What makes an antibody better against a DNA-binding protein? Eighteen questions and answers

The target is a DNA-binding protein, shown here as a sequence that may be only one of its domains: MAETPDVRPVGDLPNEIGKTAARELSVHGITSLEQVARHSRKELLAIHGVGPKAVTILGEALAAQGLDYTGP
The starting antibody, with H: marking its heavy chain, L: its light chain, and each chain numbered sequentially: VH: EVQLVQSGAEVKKPGESLKISCKGSGYTFTTYNIGWVRQMPGKGLEWMGIIVPEDSYTRYSPSFQGQVTISADKSISTAYLQWSSLKASDTAMYYCARISFVRLIGFFDIWGQGTMVTVSS VL: DIQMTQSPSTLSASVGDRVTITCRASQSIGNNLAWYQQRPGKAPKLLIYKASTLHSGVPSRFSGSGSGTEFTLTISSLQPDDFATYYCQHYDFNGVRFTFGQGTKVEIK

Computed backbone of the complex, before any changes:
Amino acid sequence: MAETPDVRPVGDLPNEIGKTAARELSVHGITSLEQVARHSRKELLAIHGVGPKAVTILGEALAAQGLDYTGP
Amino acid sequence: EVQLVQSGAEVKKPGESLKISCKGSGYTFTTYNIGWVRQMPGKGLEWMGIIVPEDSYTRYSPSFQGQVTISADKSISTAYLQWSSLKASDTAMYYCARISFVRLIGFFDIWGQGTMVTVSS
Amino acid sequence: DIQMTQSPSTLSASVGDRVTITCRASQSIGNNLAWYQQRPGKAPKLLIYKASTLHSGVPSRFSGSGSGTEFTLTISSLQPDDFATYYCQHYDFNGVRFTFGQGTKVEIK
Repeated sequence: MAETPDVRPVGDLPNEIGKTAARELSVHGITSLEQVARHSRKELLAIHGVGPKAVTILGEALAAQGLDYTGP
Repeated sequence: EVQLVQSGAEVKKPGESLKISCKGSGYTFTTYNIGWVRQMPGKGLEWMGIIVPEDSYTRYSPSFQGQVTISADKSISTAYLQWSSLKASDTAMYYCARISFVRLIGFFDIWGQGTMVTVSS
Repeated sequence: DIQMTQSPSTLSASVGDRVTITCRASQSIGNNLAWYQQRPGKAPKLLIYKASTLHSGVPSRFSGSGSGTEFTLTISSLQPDDFATYYCQHYDFNGVRFTFGQGTKVEIK
């Protein structure tokens, strides 16, 4: 089943992920926690400039909103 | 209706500067990225770069790094492509296009009508 | 760098023909491929993304298939508006790079 193209509100990512991670995520159209939740940890780690610490911080932010990654 | 409307055709001489524009309407401009694509006369499509309108962060194709500047003014929903010193080889059609992502799959879902830039002596 | 090669470069066809265009990636790209139509003198238009998902408003005679390194765009019954140049495109998220195939021109026979 095909997913519809993403129409997303402008960002709410925690500043603690750092400027580099935020910029690389935004280049890939990921600017909100709702968008982050549509990816697995592995997918985000594959993005240049997005490291394990950023993925951990994002996971904590997701959990605070009752969300989670789609997988490991 | 979602649209990208580009500035009009340009006839320039080598060495002149130029800034062309791409205005988005019918959607929230800062929720999508904008790409620029070159098409030389009789040739195919070449991606030039991408801009994140919210903070103006840009990435360039290696072939165009240092050759052009991509910018945006989110307050007027407009992206720009500019040259500081045009060459005859810059003669081409230039498209802006809205970039959509599904996960990490990126594609151009809305295209501007194109801006023809002619650079000749 | 991932390269996208289309074949044929040009094909001649008549209204009503079944037309198939091929795009080959130099390495596996999963389903990360889109197809565009560009009519003479017009901007490109998205037809298909994710290899096989038809974009909204695109006629059902267009279909896409393939995964990995080989992809096809098929027009089941060619119409007058379908004489155009078609491009495939891949997005490499590792390098933030969009790559187009060189194009396939579909001409009237």
Every structure and every verdict on binding below is computed from a modelled interface, and none has been measured.

Q: Take the starting antibody as the template. What verdict would you give H:R59H + H:S100W + H:R103N for binding the target?
A: Unfavourable; predicted binding goes down sharply, and the template stays. In the template, H:Arg59 in CDR-H2 forms a salt bridge with the target's Glu24. In CDR-H3, H:Arg103 pairs with target Glu43 and hydrogen-bonds to the backbone of target Arg38, while H:Ser100 only grazes target Pro5. The variant has no reliable modelled placement. Asn carries no charge to offer Glu43, which may be part of the problem, but the three mutations can't be separated.

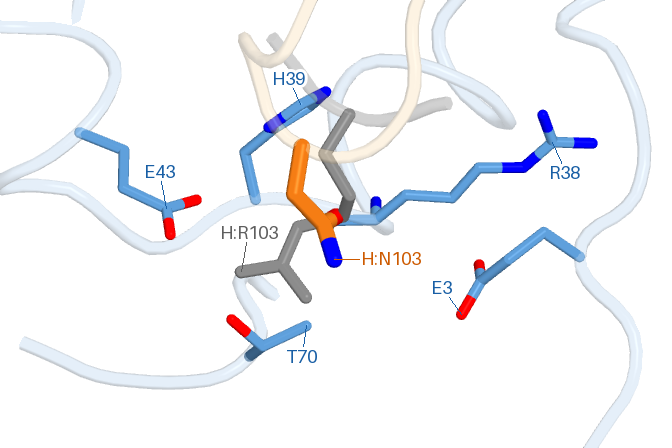
Close-up of H:R103N, with the old side chain gray, the new one orange and the target's residues, including Arg38, His39 and Glu43, blue. Dashes in these pictures mark polar contacts in a single prediction; only those that persist from model to model count as bonds in the text.

Q: Would you expect H:Y57H + H:L104G to help this binder engage the target?
A: No, it should hinder engagement badly, according to the prediction, so the template is unchanged. H:Tyr57 in CDR-H2 lies against target Arg23 and Val27 and hydrogen-bonds to target Glu24. H:Leu104 in CDR-H3 covers target His28, His39, Glu43 and Ile47. Gly has no side chain to cover anything, a plausible cost. The model finds no dependable pose for the pair, so the share due to each mutation is unknown.

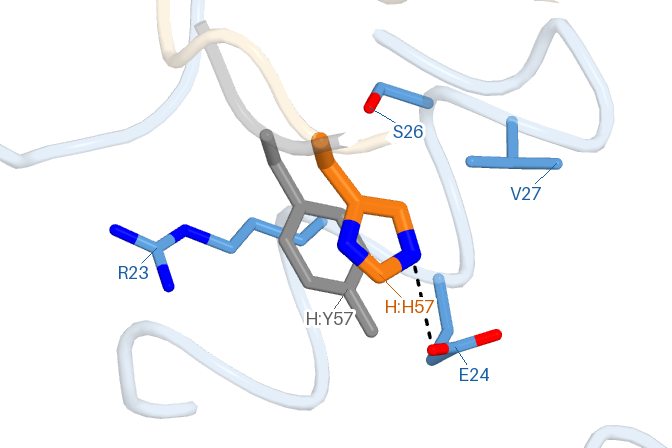
Close-up of H:Y57H with the target's Arg23, Glu24, Ser26 and Val27.

Q: Does H:S100L + H:V102D + L:N94Y bring about stronger binding than that of the template?
A: Yes, much stronger binding is predicted, and all three mutations enter the template. The pose shifts. In CDR-L3, L:Asn94 had only brushed target Ala46 and His48; L:Tyr94 now rests on Ala46. In CDR-H3, H:Val102 gives up target Glu3 and Pro5, and neither H:Asp102 nor H:Leu100 makes a steady contact. Nearby, L:Phe93 gains target His28 and His39, while H:Phe101 loses its backbone hydrogen bond to target Asp6. The larger aromatic ring at L:94 probably contributes, though the trial doesn't isolate it.

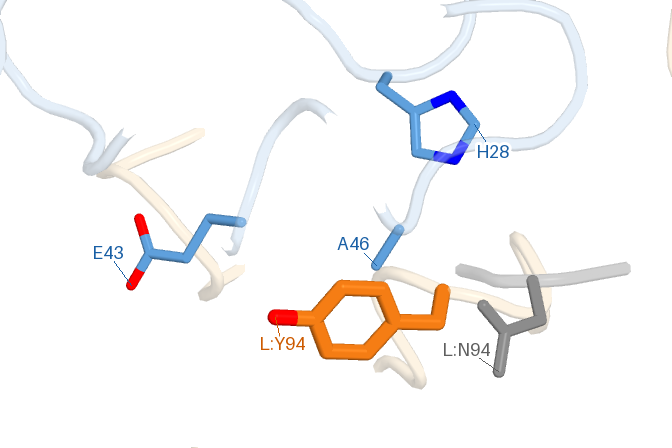
Close-up of L:N94Y with the target's His28, Glu43 and Ala46.

Q: What verdict would you give H:N33Q + H:R103W for binding the target?
A: Unfavourable; predicted binding falls a long way, and the template holds. H:Asn33 in CDR-H1 hydrogen-bonds to the backbone of target Ser26. H:Arg103 still serves target Arg38 and Glu43. Neither replacement has a trustworthy modelled position. Trp is large but uncharged, so it can't replace the salt bridge to Glu43; that is a likely cost, with the effect of H:N33Q left open.

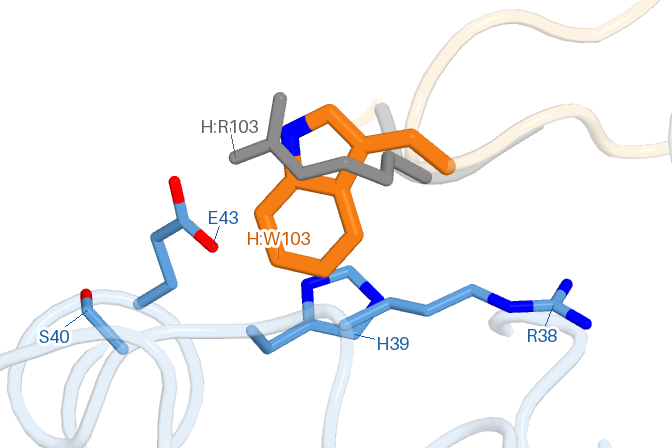
Close-up of H:R103W, laid onto the earlier design's pose, with the target's Arg38, His39, Ser40 and Glu43.

Q: Would you expect H:Y57W + L:Y94L + L:V96T to help this binder engage the target?
A: No, it should hinder engagement severely, the prediction says, and none of the three is kept. The template has H:Tyr57 against target Arg23, Glu24 and Val27, with a hydrogen bond to Glu24. In CDR-L3, L:Tyr94 rests on target Ala46 and L:Val96 on target Val27 and His28. Thr is more polar than Val, perhaps a poorer match for Val27. With no settled pose, blame can't be divided.

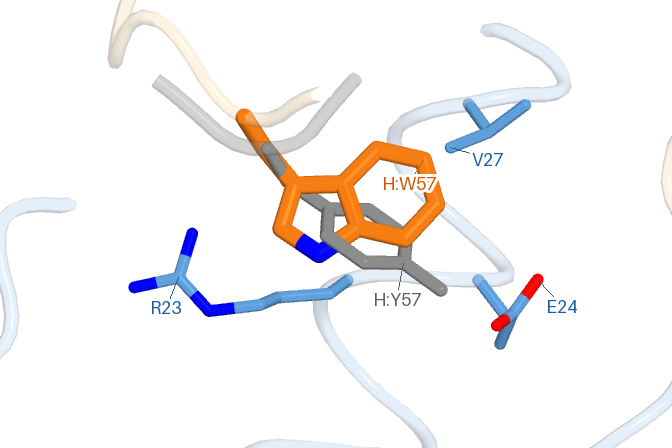
Close-up of H:Y57W with the target's Arg23, Glu24 and Val27.

Q: Does L:L54R + L:F93I bring about stronger binding than that of the template?
A: No, binding is predicted to weaken, a plain loss rather than a large one, and the template remains. L:Phe93 in CDR-L3 had a backbone hydrogen bond to target His28 and packed against His28, His39 and Ile47. L:Ile93 keeps His28 and Ile47 but loses His39 and the hydrogen bond as the pose shifts. L:54, in CDR-L2, has no steady target contact before or after. Ile is greasy but not aromatic, so it may replace Phe only in part.

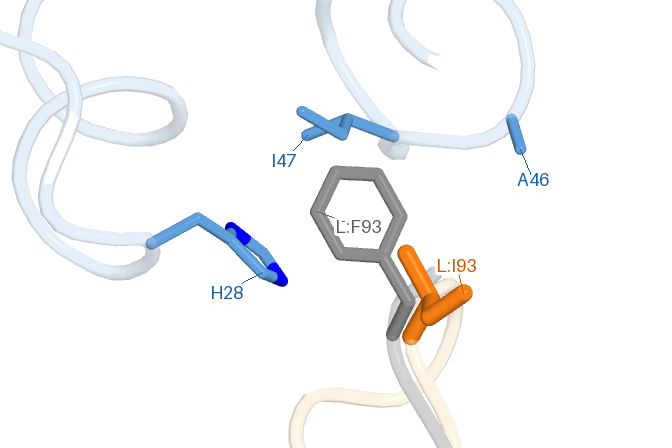
Close-up of L:F93I, the old binder laid onto the new pose, with the target's His28, Ala46 and Ile47.

Q: What verdict would you give H:I50M + H:L104N + H:F107I for binding the target?
A: Unfavourable; predicted binding drops heavily, and the template carries on as it was. H:Met50 in CDR-H2 still covers target Val27, as H:Ile50 did, and CDR-H3 position 107 has no steady contact either way. H:Leu104 had packed on target Glu43, whereas H:Asn104 only skims His39 and Glu43. H:Arg103 also loses its salt bridge with Glu43. The smaller, polar Asn probably gives poorer cover here, but the mutations were made together.

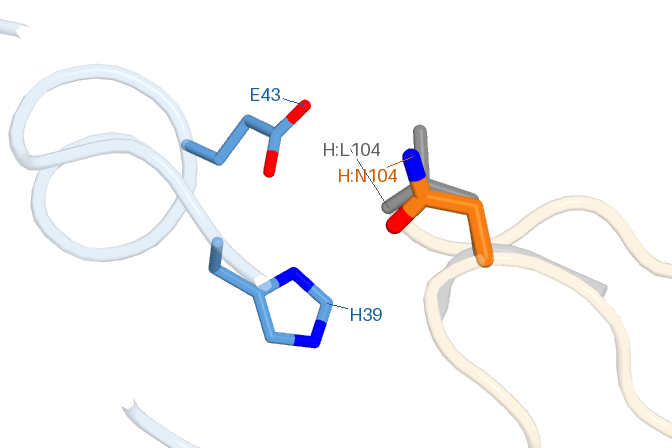
Close-up of H:L104N with the target's His39 and Glu43.

Q: Would you expect H:I99Q + H:L104H + L:Y91T to help this binder engage the target?
A: No, engagement should suffer greatly by the prediction, and the template is kept. H:Ile99 in CDR-H3 has no steady target contact, H:Leu104 packs on target Glu43, and L:Tyr91 in CDR-L3 lightly meets target Val27 and His28. The variant gives no dependable pose. All three mutations add polarity or remove bulk, which may loosen the fit, but the contacts don't show which matters.

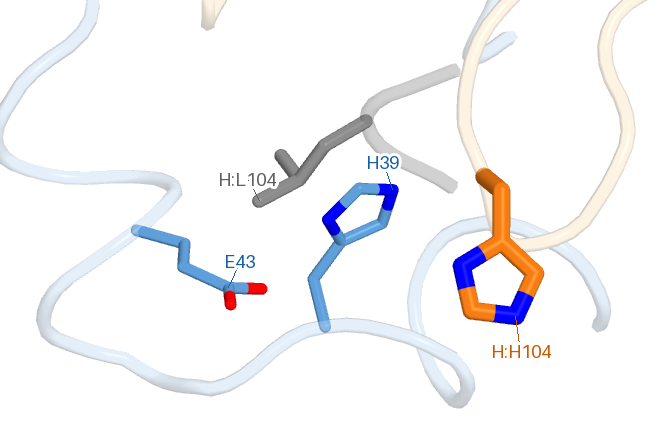
Close-up of H:L104H, laid onto the earlier design's pose, with the target's His39 and Glu43.

Q: Does H:D55E + H:I99T bring about stronger binding than that of the template?
A: No, much weaker binding is predicted, so neither mutation is carried forward. H:Asp55 in CDR-H2 makes a salt bridge with target Arg23. Glu keeps the negative charge but is longer, so perhaps charge alone isn't enough at this spot. H:Ile99 touches nothing steadily on the target, yet it changed too, and without a reliable pose the cause stays uncertain.

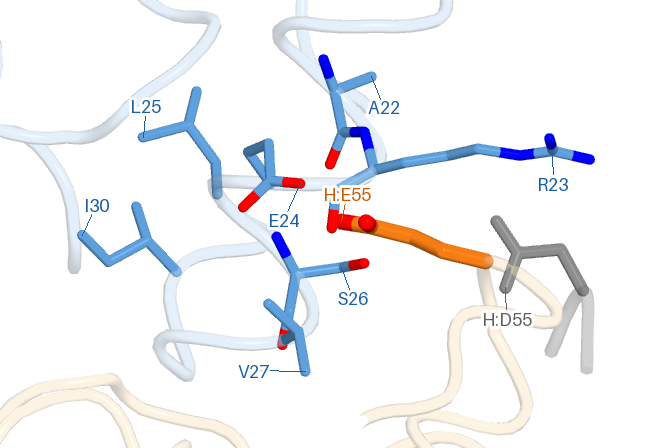
Close-up of H:D55E, laid onto the earlier design's pose, with target residues including Ala22, Arg23, Glu24 and Ser26.

Q: What verdict would you give H:V52L + L:F93N for binding the target?
A: Unfavourable; a large fall in binding is predicted, and the template stands. H:Val52 in CDR-H2 nestles against target Ser26 and Val27. L:Phe93 has its backbone hydrogen bond to target His28 and packs on His28, His39 and Ile47. Asn is polar and lacks an aromatic ring, so it is probably a poor substitute there. The model can't place this variant confidently, and H:V52L may share the cost.

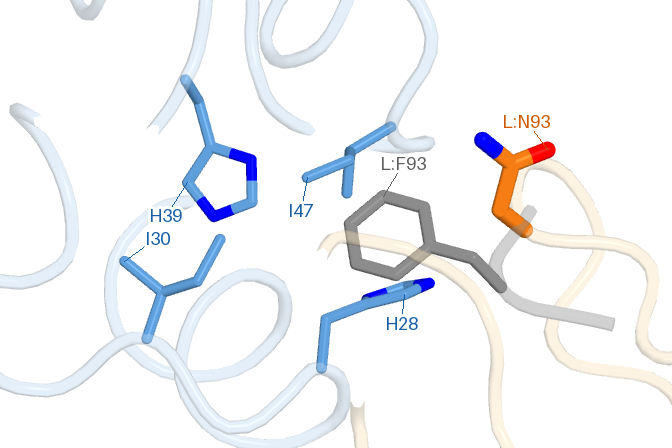
Close-up of L:F93N with the target's His28, Ile30, His39 and Ile47.

Q: Would you expect H:I105T to help this binder engage the target?
A: Yes, it should help, with a plain gain in predicted binding, and H:Thr105 joins the template. This CDR-H3 position makes no steady target contact as Ile or as Thr, and no neighbouring contact is seen to change. The contacts therefore don't explain the gain. It is a reminder that a residue away from the target can still move a prediction.

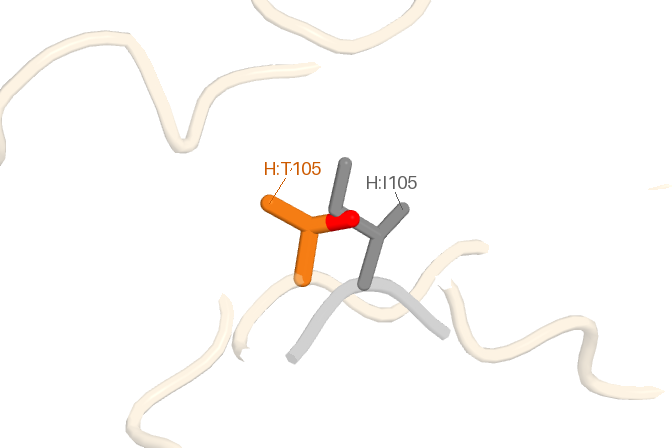
Close-up of H:I105T, with no target residue close enough to be drawn.

Q: Does H:N33D + H:R98D + L:V96I bring about stronger binding than that of the template?
A: No, binding is predicted to weaken greatly, and the template keeps its own residues. H:Asn33 loses its hydrogen bond to the backbone of target Ser26; H:Asp33 only skims target Arg8, Ser26 and Val27. L:Ile96 holds the same target Val27 and His28 as Val did, while H:98, in CDR-H3, has no steady contact in either form. Swapping a neutral amide for a negative charge may suit H:33 badly, though H:R98D also changes charge.

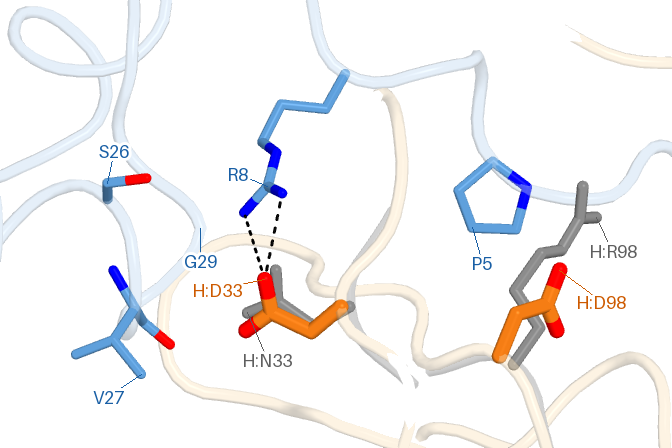
Close-up of H:N33D and H:R98D with target residues including Arg8, Ser26 and Val27.

Q: What verdict would you give L:Y91F + L:F93N for binding the target?
A: Unfavourable; predicted binding goes down by a wide margin, and the template is retained. L:Phe91 gains packing on target His28. L:Asn93 keeps the backbone hydrogen bond to His28 but loses the packing on His28, His39 and Ile47. The pose also shifts, costing H:Arg103 its packing on target Arg38. Losing the aromatic side chain at L:93 is the likelier harm, though this pair doesn't prove it.

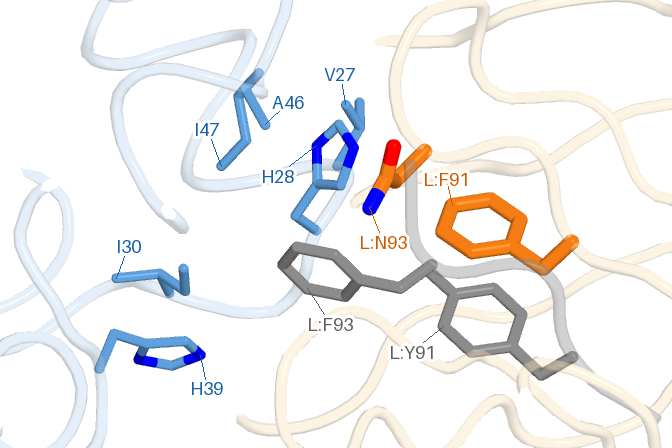
Close-up of L:F93N and L:Y91F with target residues including Val27, His28, His39 and Ile47.

Q: Would you expect H:D102W to help this binder engage the target?
A: No, it should hinder engagement strongly, as predicted, and H:Asp102 stays in the template. In the current model, this CDR-H3 Asp forms a salt bridge with target Arg38. H:Trp102 packs on target Pro5 instead. As the only mutation, it points to a clear inference: a large uncharged ring doesn't make up for the lost charge pairing.

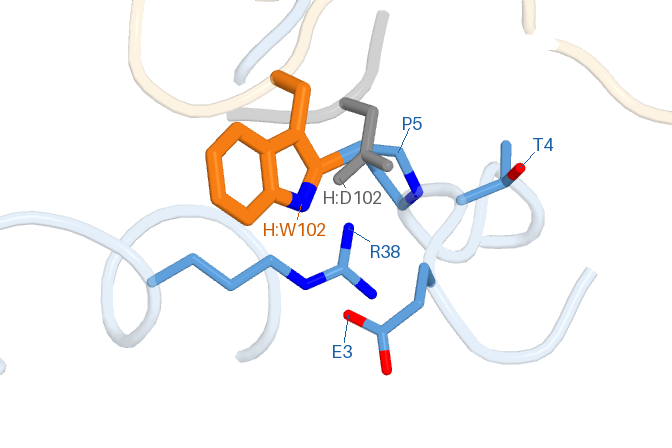
Close-up of H:D102W with the target's Glu3, Thr4, Pro5 and Arg38.

Q: Does H:T31E bring about stronger binding than that of the template?
A: No, predicted binding weakens, plainly but not drastically, and the template keeps Thr. H:Thr31 in CDR-H1 packs on target Arg8. Glu might look attractive beside a positive charge, yet H:Glu31 makes no steady contact. L:Phe93 gains packing on target Ile30, without rescuing the result. The lost contact with Arg8 probably counts against the variant.

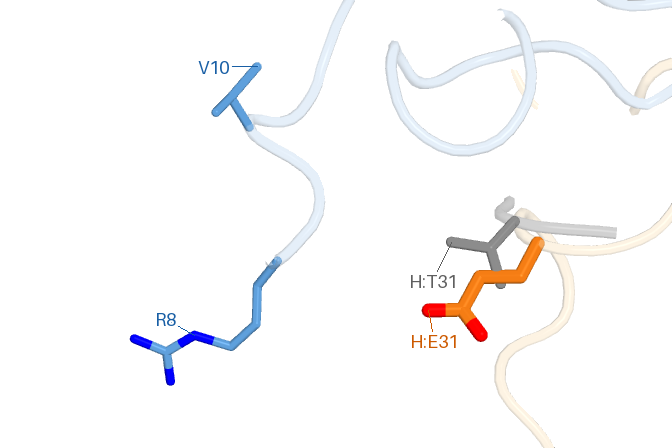
Close-up of H:T31E with the target's Arg8 and Val10.

Q: What verdict would you give H:D102E + L:Y94F for binding the target?
A: Unfavourable; predicted binding goes down, a plain loss, and the template is unaltered. H:Glu102 has the same charge as Asp but makes no steady contact, so the salt bridge with target Arg38 disappears. L:Tyr94 had a backbone hydrogen bond to target His28 and packed on Ala46 and Ile47; L:Phe94 packs on Glu43 and Ala46. The longer acid may fit less well, but either mutation could be responsible.

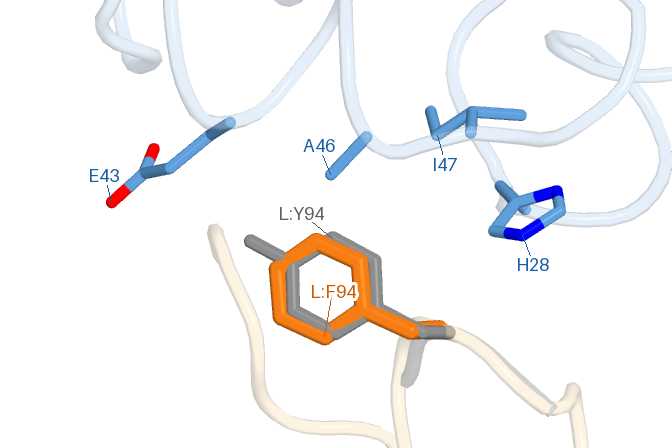
Close-up of L:Y94F with the target's His28, Glu43, Ala46 and Ile47.

Q: Would you expect L:V96K to help this binder engage the target?
A: No, engagement is predicted to be much poorer, so L:Val96 remains in the template. L:Lys96 gains a salt bridge with target Glu24 and still packs on target His28, but it loses Val27. This mutation stands alone, so the lesson is direct: a new charge pair doesn't guarantee a gain. Placing a charged chain where a small greasy one sat probably costs more than the pairing returns.

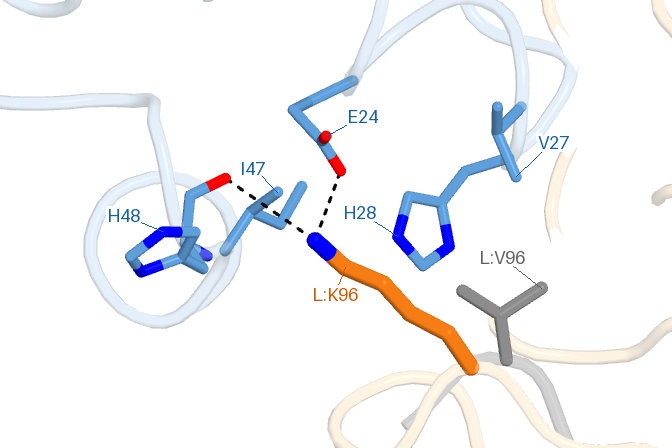
Close-up of L:V96K with target residues including Glu24, Val27 and His28.

Q: Does H:D55Q + L:Y91F bring about stronger binding than that of the template?
A: Yes, stronger binding is predicted, a plain gain, and both mutations are carried forward. H:Asp55 gives up its salt bridge with target Arg23. H:Gln55 packs on target Val7 and Arg23 and hydrogen-bonds to Ser26 and to the backbone of Arg8 and Ala22. L:Phe91 has no steady contact, while L:Tyr94 gains a hydrogen bond to the backbone of Glu43. A neutral, polar amide seems suited to these several polar partners, though L:Y91F may also contribute.

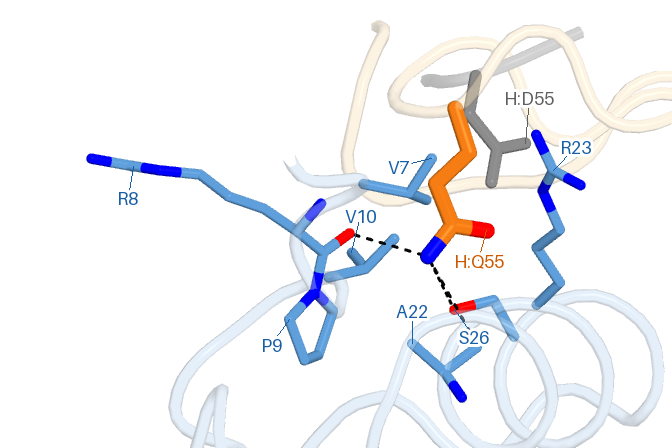
Close-up of H:D55Q with target residues including Val7, Arg8, Ala22, Arg23 and Ser26.

The last template is the overall best, predicted to bind far better than the starting antibody. It carries H:D55Q, H:S100L, H:V102D, H:I105T, L:Y91F and L:N94Y: VH: EVQLVQSGAEVKKPGESLKISCKGSGYTFTTYNIGWVRQMPGKGLEWMGIIVPEQSYTRYSPSFQGQVTISADKSISTAYLQWSSLKASDTAMYYCARILFDRLTGFFDIWGQGTMVTVSS VL: DIQMTQSPSTLSASVGDRVTITCRASQSIGNNLAWYQQRPGKAPKLLIYKASTLHSGVPSRFSGSGSGTEFTLTISSLQPDDFATYYCQHFDFYGVRFTFGQGTKVEIK

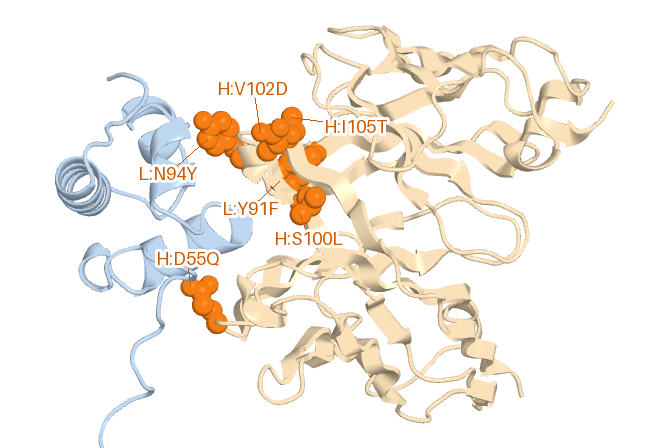
The whole final complex, target pale blue and binder pale orange, with the side chains that differ from the start as orange spheres.

What does this target want from a binder? Along its Ala22 to His28 stretch, the predictions favor a neutral polar Gln at H:55, Asn at H:33, Tyr at H:57 and small greasy Val at H:52 and L:96. Lys at L:96 fails on its own; the evidence at the other positions comes from combined mutations. H:Arg59 pairs with target Glu24, and its one replacement, also in a combination, does badly.

Around target Arg38 and Glu43, they favor charges that match: Asp at H:102 for Arg38, and Arg at H:103 for Glu43. Trp at H:102 is poor by itself. Keeping Leu at H:104 also looks sensible, since Gly, Asn and His all appear in losing variants, though never alone.

Near target His28, Ala46 and Ile47, they favor aromatic side chains: Phe at L:93 and Tyr at L:94. Asn at L:93 appears in two heavy losses, and Ile there in a milder one, always with a partner mutation.

Avoid adding charge merely because an opposite charge is near, as H:T31E and L:V96K show. Avoid trading a working salt bridge for bulk. Finally, leave room for surprises such as H:I105T, whose predicted benefit the contacts can't explain.